Interviewer: What is the target, and what do we start from?

Designer: The target is a DUF6915 family protein from Chitinophaga, though the sequence may be only one domain of it. The binder is an antibody Fv, a heavy-chain variable domain paired with a light-chain one. Residues are counted straight along each chain, not by an antibody numbering scheme.

Interviewer: Here are both sequences, so that readers can follow the numbers.

Target: MNYWKHSLLSKKKFDGEAADYLHIHKFLDSSKLFYFNLRHRILLHHTYGIDLCTKKFGETLVNSSNQTILVRDIAAEHCKEDLLGVVPTLNQWFKY

Starting binder: VH: QVQLQQSGADLVRPGASVKLSCTASGFTITDDWIHWVKQRPEQGLEWIGRIDPKDGDTKYAPKFQDKATLTADTSSNTAYLQLSSLTSEDTAVYYCGRGGFEDSWGQGTTLTVSS VL: DIVMTQSQKLMSTSVGDRVSITCKASQILDGNVAWYQQKPGQSPKPLIYLASIRYTGVPDRFTGSGSGTDFTLTINNVQSDDLADYFCLQHDYYPYTFGAGTKLELK

In silico complex, binder last:
């Protein structure tokens, strides 16, 4: 799922506008710039990638409807949307 | 072991409703989404929808929007698919499934809708 | 809705062969493609996710490849235990959609 579609789903779940969430979804997909492969999700689509996201953007954001949203919840939805409803740990990605 | 145990086969009349169950063992259903899939002979697999049991959030395929209702009971570790206004088109095997690296499917529930 | 087309409904093969099962999407996908195996009387079992990553316990003779609209499941060194139906799934866009399946038979 591309990051704009993730942003539209964030609008549907958390209200506000899709643009409010775009930077979160771009960050989680930023590995495409360094690893041109459909497996790029290994780099950030996990619990540690969510933690990195909160360190970069803070624990919360205020959307354009003046609501406070947890950044980790937006990032977790991104992972679930790409992984059939799962937020894996880094160790689960390396279990092989 | 991670398992999804589905309710047994059911025979129902047209116009009735039915509630199919899917009970998890070896994991807590709030950990993942639960998906539901319909399979008819010669028709293949159709995704009905999914539920996040953690918050009750649902998504449905448009053709099932007015047919199916997904719910979950976290205290019994069970997800449910309710089908309403049953017709012969609803005769199928219904699967519940868990996504992720330990992707698993229930054994299926055969529903027969017959006069 | 995205149509996932598996153009071959039935493929006949022999033990030891290499077979490729194709799946074509009606629009460009972002790699959220999975493959499932279903044997008669059983529920589907996962083989591949993210187009090319094997699920835990899946033999390495199963490989997934492709991008955009064209995806392939390749079975190297086909075994008698590989007799089954094979389905692709896209989960990039709602509603999620399956291919119609490809039946693999030995002979």

Designer: The site combines helices and loops. It is rich in positive charge, with target Lys5, Lys13, Lys32, Lys80 and Arg41, but target Glu77, Glu81 and Asp82 add negative patches. Between them lies a greasier stretch that includes target Leu83, Leu84, Val86, Pro88 and Trp93. The structures are models, and the binding effects are predictions made from those models, not laboratory measurements.

Interviewer: Round 1 makes one substitution in the second heavy-chain loop, heavy-chain Asp52Trp. Is predicted binding tighter, looser or the same?

Designer: Much looser, by prediction. In the parent sequence, heavy-chain Asp52 forms a salt bridge with target Lys80, although target Glu77 sits close by with the same charge. The model finds no trustworthy placement for the Trp variant, so its new contacts can't be read. A likely reason is that Trp is bulky and uncharged, so it can't replace the salt bridge. The parent sequence stays as it is.

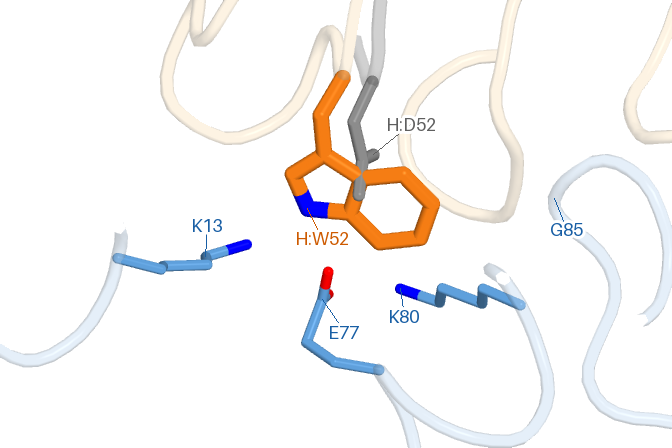
Heavy-chain Asp52Trp laid onto the parent pose, with the old side chain gray, the new one orange, and target Lys13, Glu77, Lys80 and Gly85 blue. Dashes in these pictures mark polar contacts in a single prediction; some don't hold up in repeat predictions, and the text doesn't count them.

Interviewer: Round 2 combines heavy-chain Asp32Tyr with light-chain Asp30Tyr, Asp92Tyr and Tyr93Leu. Might this variant be expected to bind the target more poorly?

Designer: Yes, poorer binding is predicted. Light-chain Asp30, in the first light-chain loop, starts with salt bridges to target Lys32 and Arg41 and hydrogen bonds around the target's first residues. As Tyr it has only a faint contact with target Leu38. Light-chain Tyr92 touches target Met1 but loses the hydrogen bond Asp92 made there. Heavy-chain Tyr32 still meets target Val86, and light-chain Leu93 still meets target Lys5. Losing negative charge beside basic residues probably hurts, but four substitutions moved together, so the blame can't be divided. The parent sequence is kept.

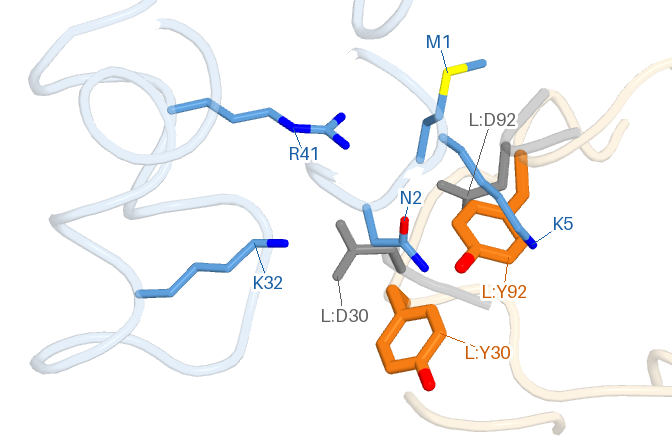
Light-chain Asp30Tyr and Asp92Tyr near target Met1, Asn2, Lys5, Lys32 and Arg41.

Interviewer: Round 3 takes heavy-chain His35Asn, Gly99Asp and Glu102Asp, plus light-chain Tyr93Arg. Does this set make a weaker binder of the target?

Designer: Yes, a much weaker one, as predicted. Beforehand, heavy-chain His35 contacts target Leu84 and hydrogen-bonds to its backbone, while light-chain Tyr93 rests against target Lys5. Heavy-chain Gly99 and Glu102 make only slight contacts. No reliable pose emerges for the variant, so what replaces these contacts is unknown. One plausible problem is light-chain Arg93, which would bring positive charge towards Lys5, but the round can't isolate it. The parent sequence is unchanged.

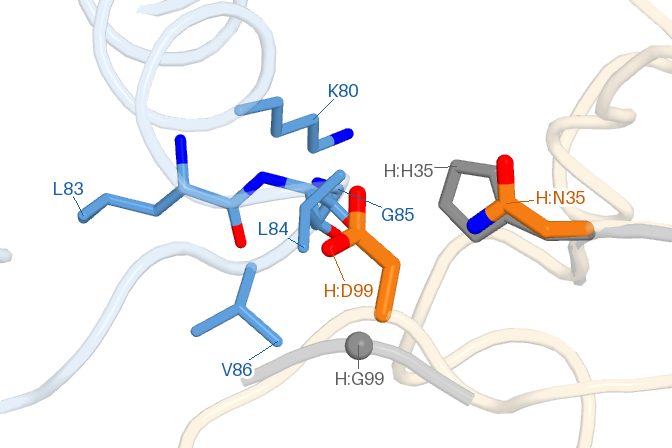
Heavy-chain His35Asn and Gly99Asp laid onto the parent pose, with target Lys80, Leu83, Leu84, Gly85 and Val86.

Interviewer: Round 4 tries light-chain Asp30Tyr alone. Would it tighten or loosen the grip on the target?

Designer: Loosen it, and by a wide margin, according to the prediction. This is the same Asp30 that pairs with target Lys32 and Arg41 and hydrogen-bonds to the backbone of Met1 and Asn2. The Tyr version has no dependable modelled pose. Since nothing else changes, the loss belongs to this substitution. The likely reason is that Tyr has no negative charge to offer two basic residues. The parent sequence holds.

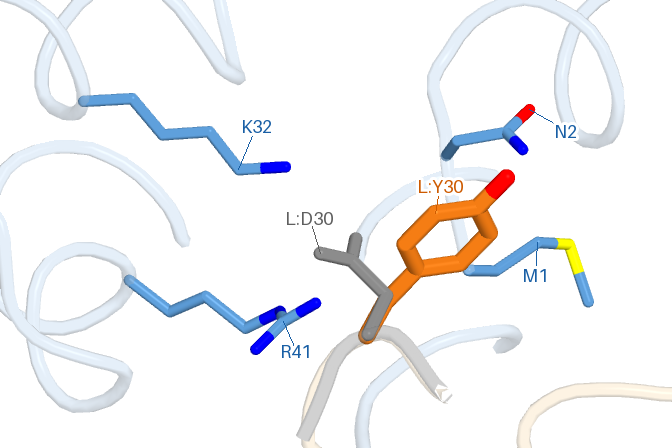
Light-chain Asp30Tyr laid onto the parent pose, with target Met1, Asn2, Lys32 and Arg41.

Interviewer: Round 5 is heavy-chain Asp57Tyr, again in the second heavy-chain loop. Does it make this binder a better one?

Designer: Yes, it does, by prediction. Heavy-chain Asp57 sits near target Glu77, where two negative charges repel. Tyr57 instead lies against target Lys13. Elsewhere, light-chain Thr56 gains a hydrogen bond to target Tyr96, while light-chain Leu50 loses its contact with target Trp93. The gain probably comes from removing the repulsion and adding an aromatic contact. This variant becomes the new parent sequence.

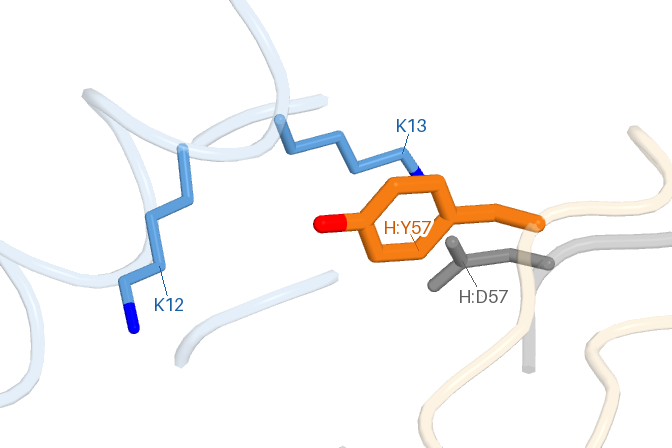
Heavy-chain Asp57Tyr beside target Lys12 and Lys13.

Interviewer: Round 6 puts heavy-chain Tyr57Asn together with light-chain Asp30Glu, Ile53Val and Tyr93Ile. Tighter, looser or the same?

Designer: Looser, the models predict. Heavy-chain Asn57 has no lasting contact with the target, whereas Tyr57 met Lys13. Light-chain Glu30 keeps the salt bridge with target Lys32 but loses the one with Arg41. Light-chain Val53 stays on target Arg39 but leaves Trp93, and Ile93 remains against Lys5. Glu has the same charge as Asp but is longer, which may suit this spot less well. The effects can't be separated. The parent sequence, with heavy-chain Tyr57, goes on.

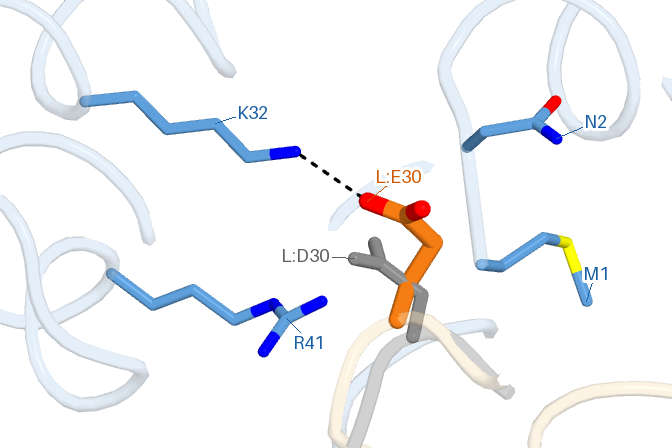
Light-chain Asp30Glu near target Met1, Asn2, Lys32 and Arg41.

Interviewer: Round 7 changes heavy-chain Arg50Phe, Asp52Ser and Phe101Tyr, along with light-chain Tyr96Gly. Should we expect this variant to bind more poorly?

Designer: Yes, far more poorly, by prediction. In the parent sequence, heavy-chain Phe101, in the third heavy-chain loop, contacts target Pro88, Gln92, Trp93 and Tyr96. Heavy-chain Asp52 holds its salt bridge with target Lys80, and light-chain Tyr96 meets target Leu84. Heavy-chain Arg50 only grazes Glu77. The variant's pose can't be trusted, so its contacts stay unknown. Ser52 has no charge for Lys80, and Gly96 has no side chain to cover Leu84; either could contribute. We return to the parent sequence.

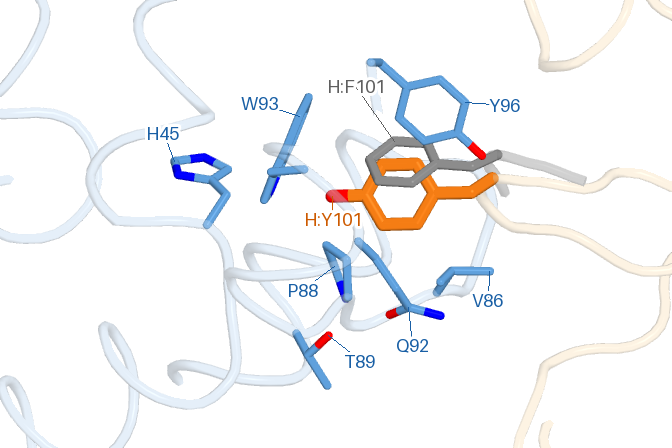
Heavy-chain Phe101Tyr laid onto the parent pose, with target His45, Val86, Pro88, Thr89, Gln92, Trp93 and Tyr96.

Interviewer: Round 8 joins heavy-chain Tyr57Thr, Gly100Met and Phe101Lys with light-chain Asp92Ser. Does this make the binder weaker?

Designer: Yes, weaker, in the prediction. Heavy-chain Met100 gains contact with target Leu83 and Val86, but Lys101 touches only Val86 and gives up the four residues Phe101 covered. Thr57 scarcely reaches target Lys13, and light-chain Ser92 loses the hydrogen bond to the backbone of Met1. Light-chain Asp30 also loses its salt bridge with Lys32. Swapping an aromatic ring for a charged chain on a greasy surface is a likely cost, though not one this round isolates. The parent sequence remains.

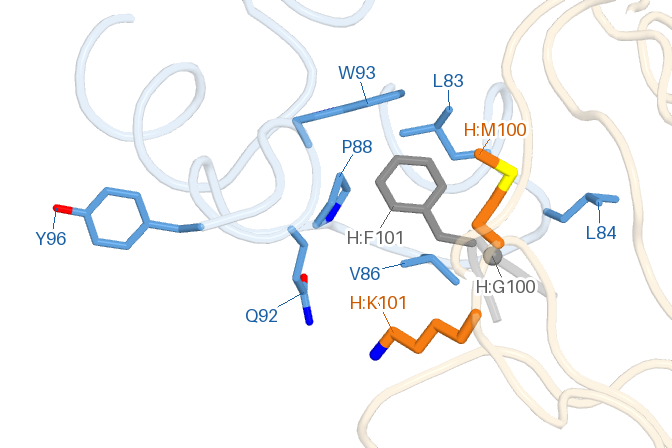
Heavy-chain Gly100Met and Phe101Lys near target Leu83, Leu84, Val86, Pro88, Gln92, Trp93 and Tyr96.

Interviewer: Round 9 is heavy-chain Glu102Ser by itself. Would it tighten or loosen the grip?

Designer: Neither, likely; predicted binding is about the same. Heavy-chain Glu102 has only a slight contact with target Tyr96, and Ser102 has no steady one. Heavy-chain Phe101 and light-chain Thr56 also lose their contacts with Tyr96, while light-chain Leu50 regains Trp93. The simplest inference is that Glu102 contributes little in this parent sequence, which stays in place.

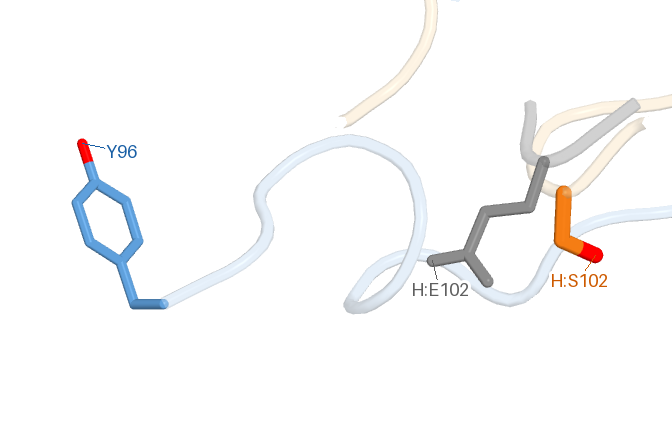
Heavy-chain Glu102Ser beside target Tyr96.

Interviewer: Round 10 tests heavy-chain Tyr57Leu alone. Does it make a better binder?

Designer: No, a worse one, by prediction. Leu57 still rests on target Lys13, as Tyr57 does. The surrounding shifts match those of round 9, where binding barely moved, so they are poor suspects. What remains is the side chain itself: an aromatic ring probably suits the charged Lys13 better than a plain greasy chain. The parent sequence keeps Tyr57.

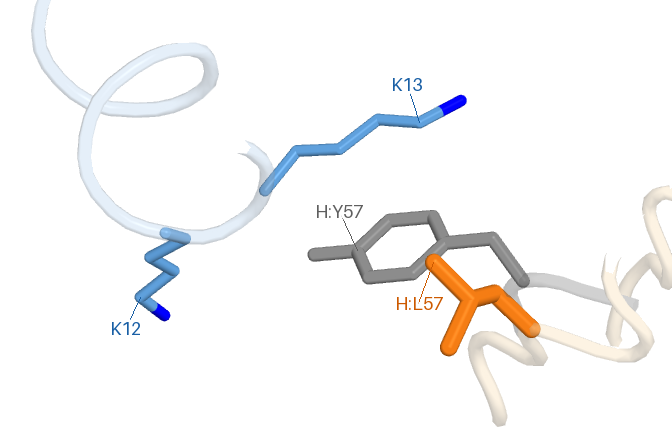
Heavy-chain Tyr57Leu near target Lys12 and Lys13.

Interviewer: Round 11 groups heavy-chain Asp52Gln and Glu102Met with light-chain Gly31Leu and Thr56Met. Tighter, looser or the same?

Designer: Much looser, as modelled. Heavy-chain Asp52 starts with its salt bridge to target Lys80, and light-chain Thr56 with a hydrogen bond to target Tyr96. Heavy-chain Glu102 and light-chain Gly31 make only light contacts. The variant gives no pose worth reading. Gln is polar but uncharged, so losing the Lys80 salt bridge is a reasonable suspect, though only one of four. The parent sequence stands.

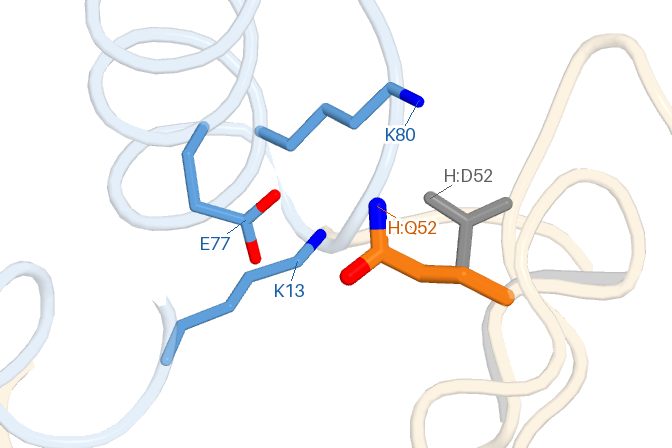
Heavy-chain Asp52Gln laid onto the parent pose, with target Lys13, Glu77 and Lys80.

Interviewer: Round 12 is heavy-chain Asp32Tyr, this time alone. Might it bind more poorly?

Designer: No; it is predicted to bind better. Both Asp32 and Tyr32 contact target Val86, so the contact list alone doesn't explain the gain. The probable difference is that a large aromatic side chain suits greasy Val86 better than a small charged one. The variant becomes the parent sequence, now carrying heavy-chain Tyr32 and Tyr57.

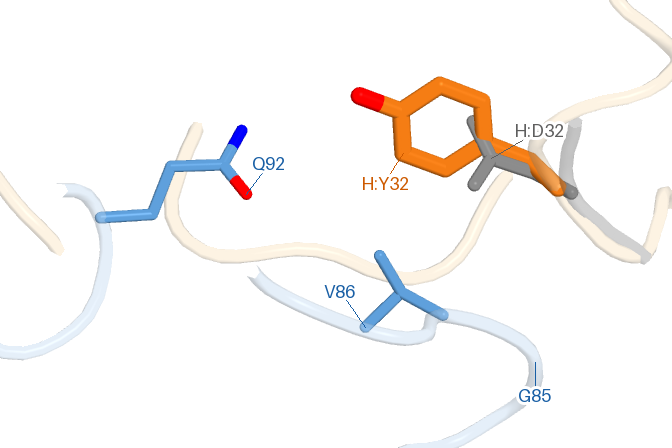
Heavy-chain Asp32Tyr near target Gly85, Val86 and Gln92.

Interviewer: Round 13 brings heavy-chain Arg50Lys and light-chain Gly31Asp, Leu50His and Tyr93Glu. Does this set make the binder weaker?

Designer: No, a stronger one, by prediction. Light-chain Asp31 forms a salt bridge with target Arg41, and Glu93 forms one with Lys5. Light-chain His50 keeps Leu50's contacts with Arg41 and Leu83 and adds a hydrogen bond to the backbone of Asp82. Heavy-chain Lys50 loses a faint contact with Glu77. Added negative charge facing basic residues plausibly helps, but the four can't be ranked. All four carry forward in the new parent sequence.

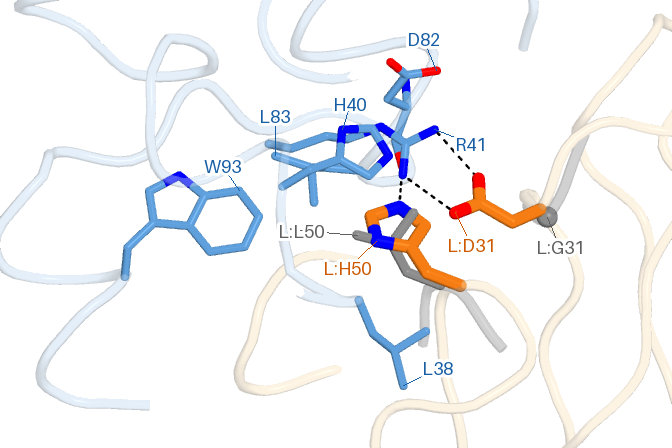
Light-chain Gly31Asp and Leu50His near target Leu38, His40, Arg41, Asp82, Leu83 and Trp93.

Interviewer: Round 14 makes heavy-chain Asp31Tyr and Gly99Asp, plus light-chain Asp30Arg and Ser52Phe. Would these tighten or loosen the grip?

Designer: Loosen it severely, the prediction says. Light-chain Asp30 still bridges target Lys32 and Arg41 in the parent sequence; the other three positions make only minor contacts. No usable pose comes back for the variant. Arg30 would set positive charge against positive charge, a likely fault, though the other substitutions may share it. The parent sequence is retained.

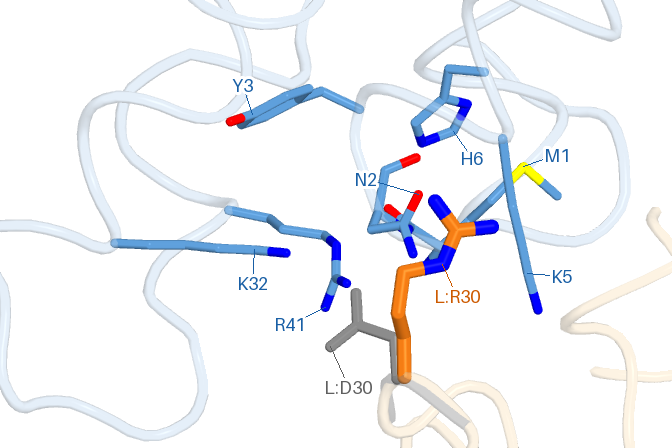
Light-chain Asp30Arg laid onto the parent pose, with target Met1, Asn2, Tyr3, Lys5, His6, Lys32 and Arg41.

Interviewer: Round 15 is heavy-chain Tyr32Phe. Does it make a better binder?

Designer: No, it's no different, by prediction. Phe32 contacts target Val86 just as Tyr32 does. The two differ only by a hydroxyl group, which apparently matters little here. The parent sequence keeps Tyr32.

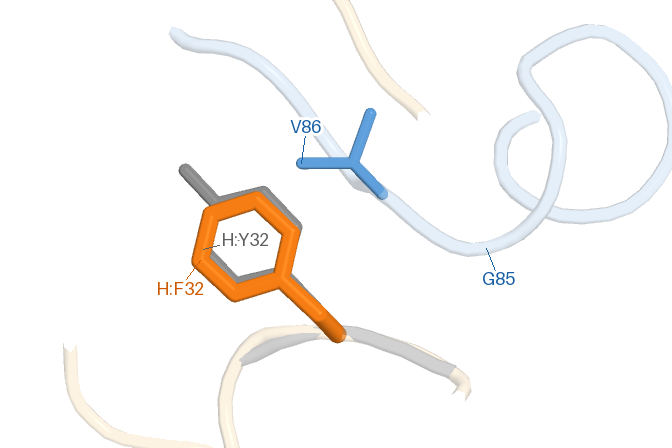
Heavy-chain Tyr32Phe near target Gly85 and Val86.

Interviewer: So which design is the overall best?

Designer: The round 13 design, predicted to bind far better than the starting one. It carries heavy-chain Asp32Tyr, Arg50Lys and Asp57Tyr, with light-chain Gly31Asp, Leu50His and Tyr93Glu.

Final binder: VH: QVQLQQSGADLVRPGASVKLSCTASGFTITDYWIHWVKQRPEQGLEWIGKIDPKDGYTKYAPKFQDKATLTADTSSNTAYLQLSSLTSEDTAVYYCGRGGFEDSWGQGTTLTVSS VL: DIVMTQSQKLMSTSVGDRVSITCKASQILDDNVAWYQQKPGQSPKPLIYHASIRYTGVPDRFTGSGSGTDFTLTINNVQSDDLADYFCLQHDEYPYTFGAGTKLELK

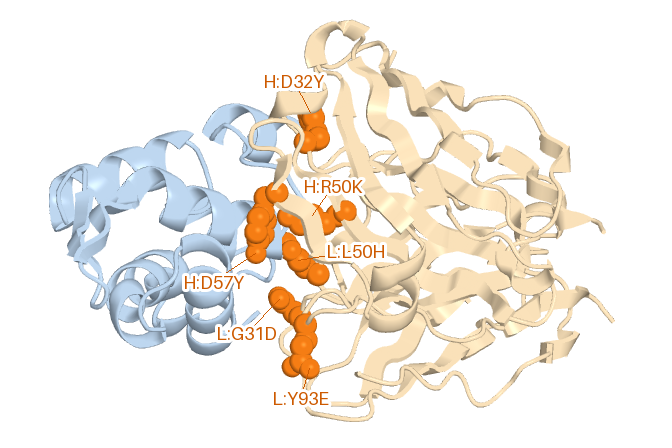
The whole final complex, with the target pale blue, the binder pale orange, and the side chains that differ from the start shown as orange spheres.

Interviewer: What does this target want from a binder?

Designer: The predictions favor negative charge where the target is basic. Light-chain Asp30 is the clearest case: Tyr alone is costly, and the groups containing Glu or Arg also do worse. Heavy-chain Asp52 looks similar, since Trp alone fails badly and the groups with Ser or Gln fare no better. Light-chain Asp31 and Glu93 fit the same pattern, but their support comes from one combined round, as does that for His50.

Aromatic side chains are favored at heavy-chain 57, where Tyr outdoes both Asp and Leu, and at heavy-chain 32, where Tyr and Phe are equivalent. Heavy-chain Phe101 covers the greasy patch around target Trp93 and is best kept, though its replacements were only tried in groups. Avoid placing acids near target Glu77 without a basic partner in reach, positive charge near Lys32 and Arg41, and the loss of a salt bridge for the sake of bulk.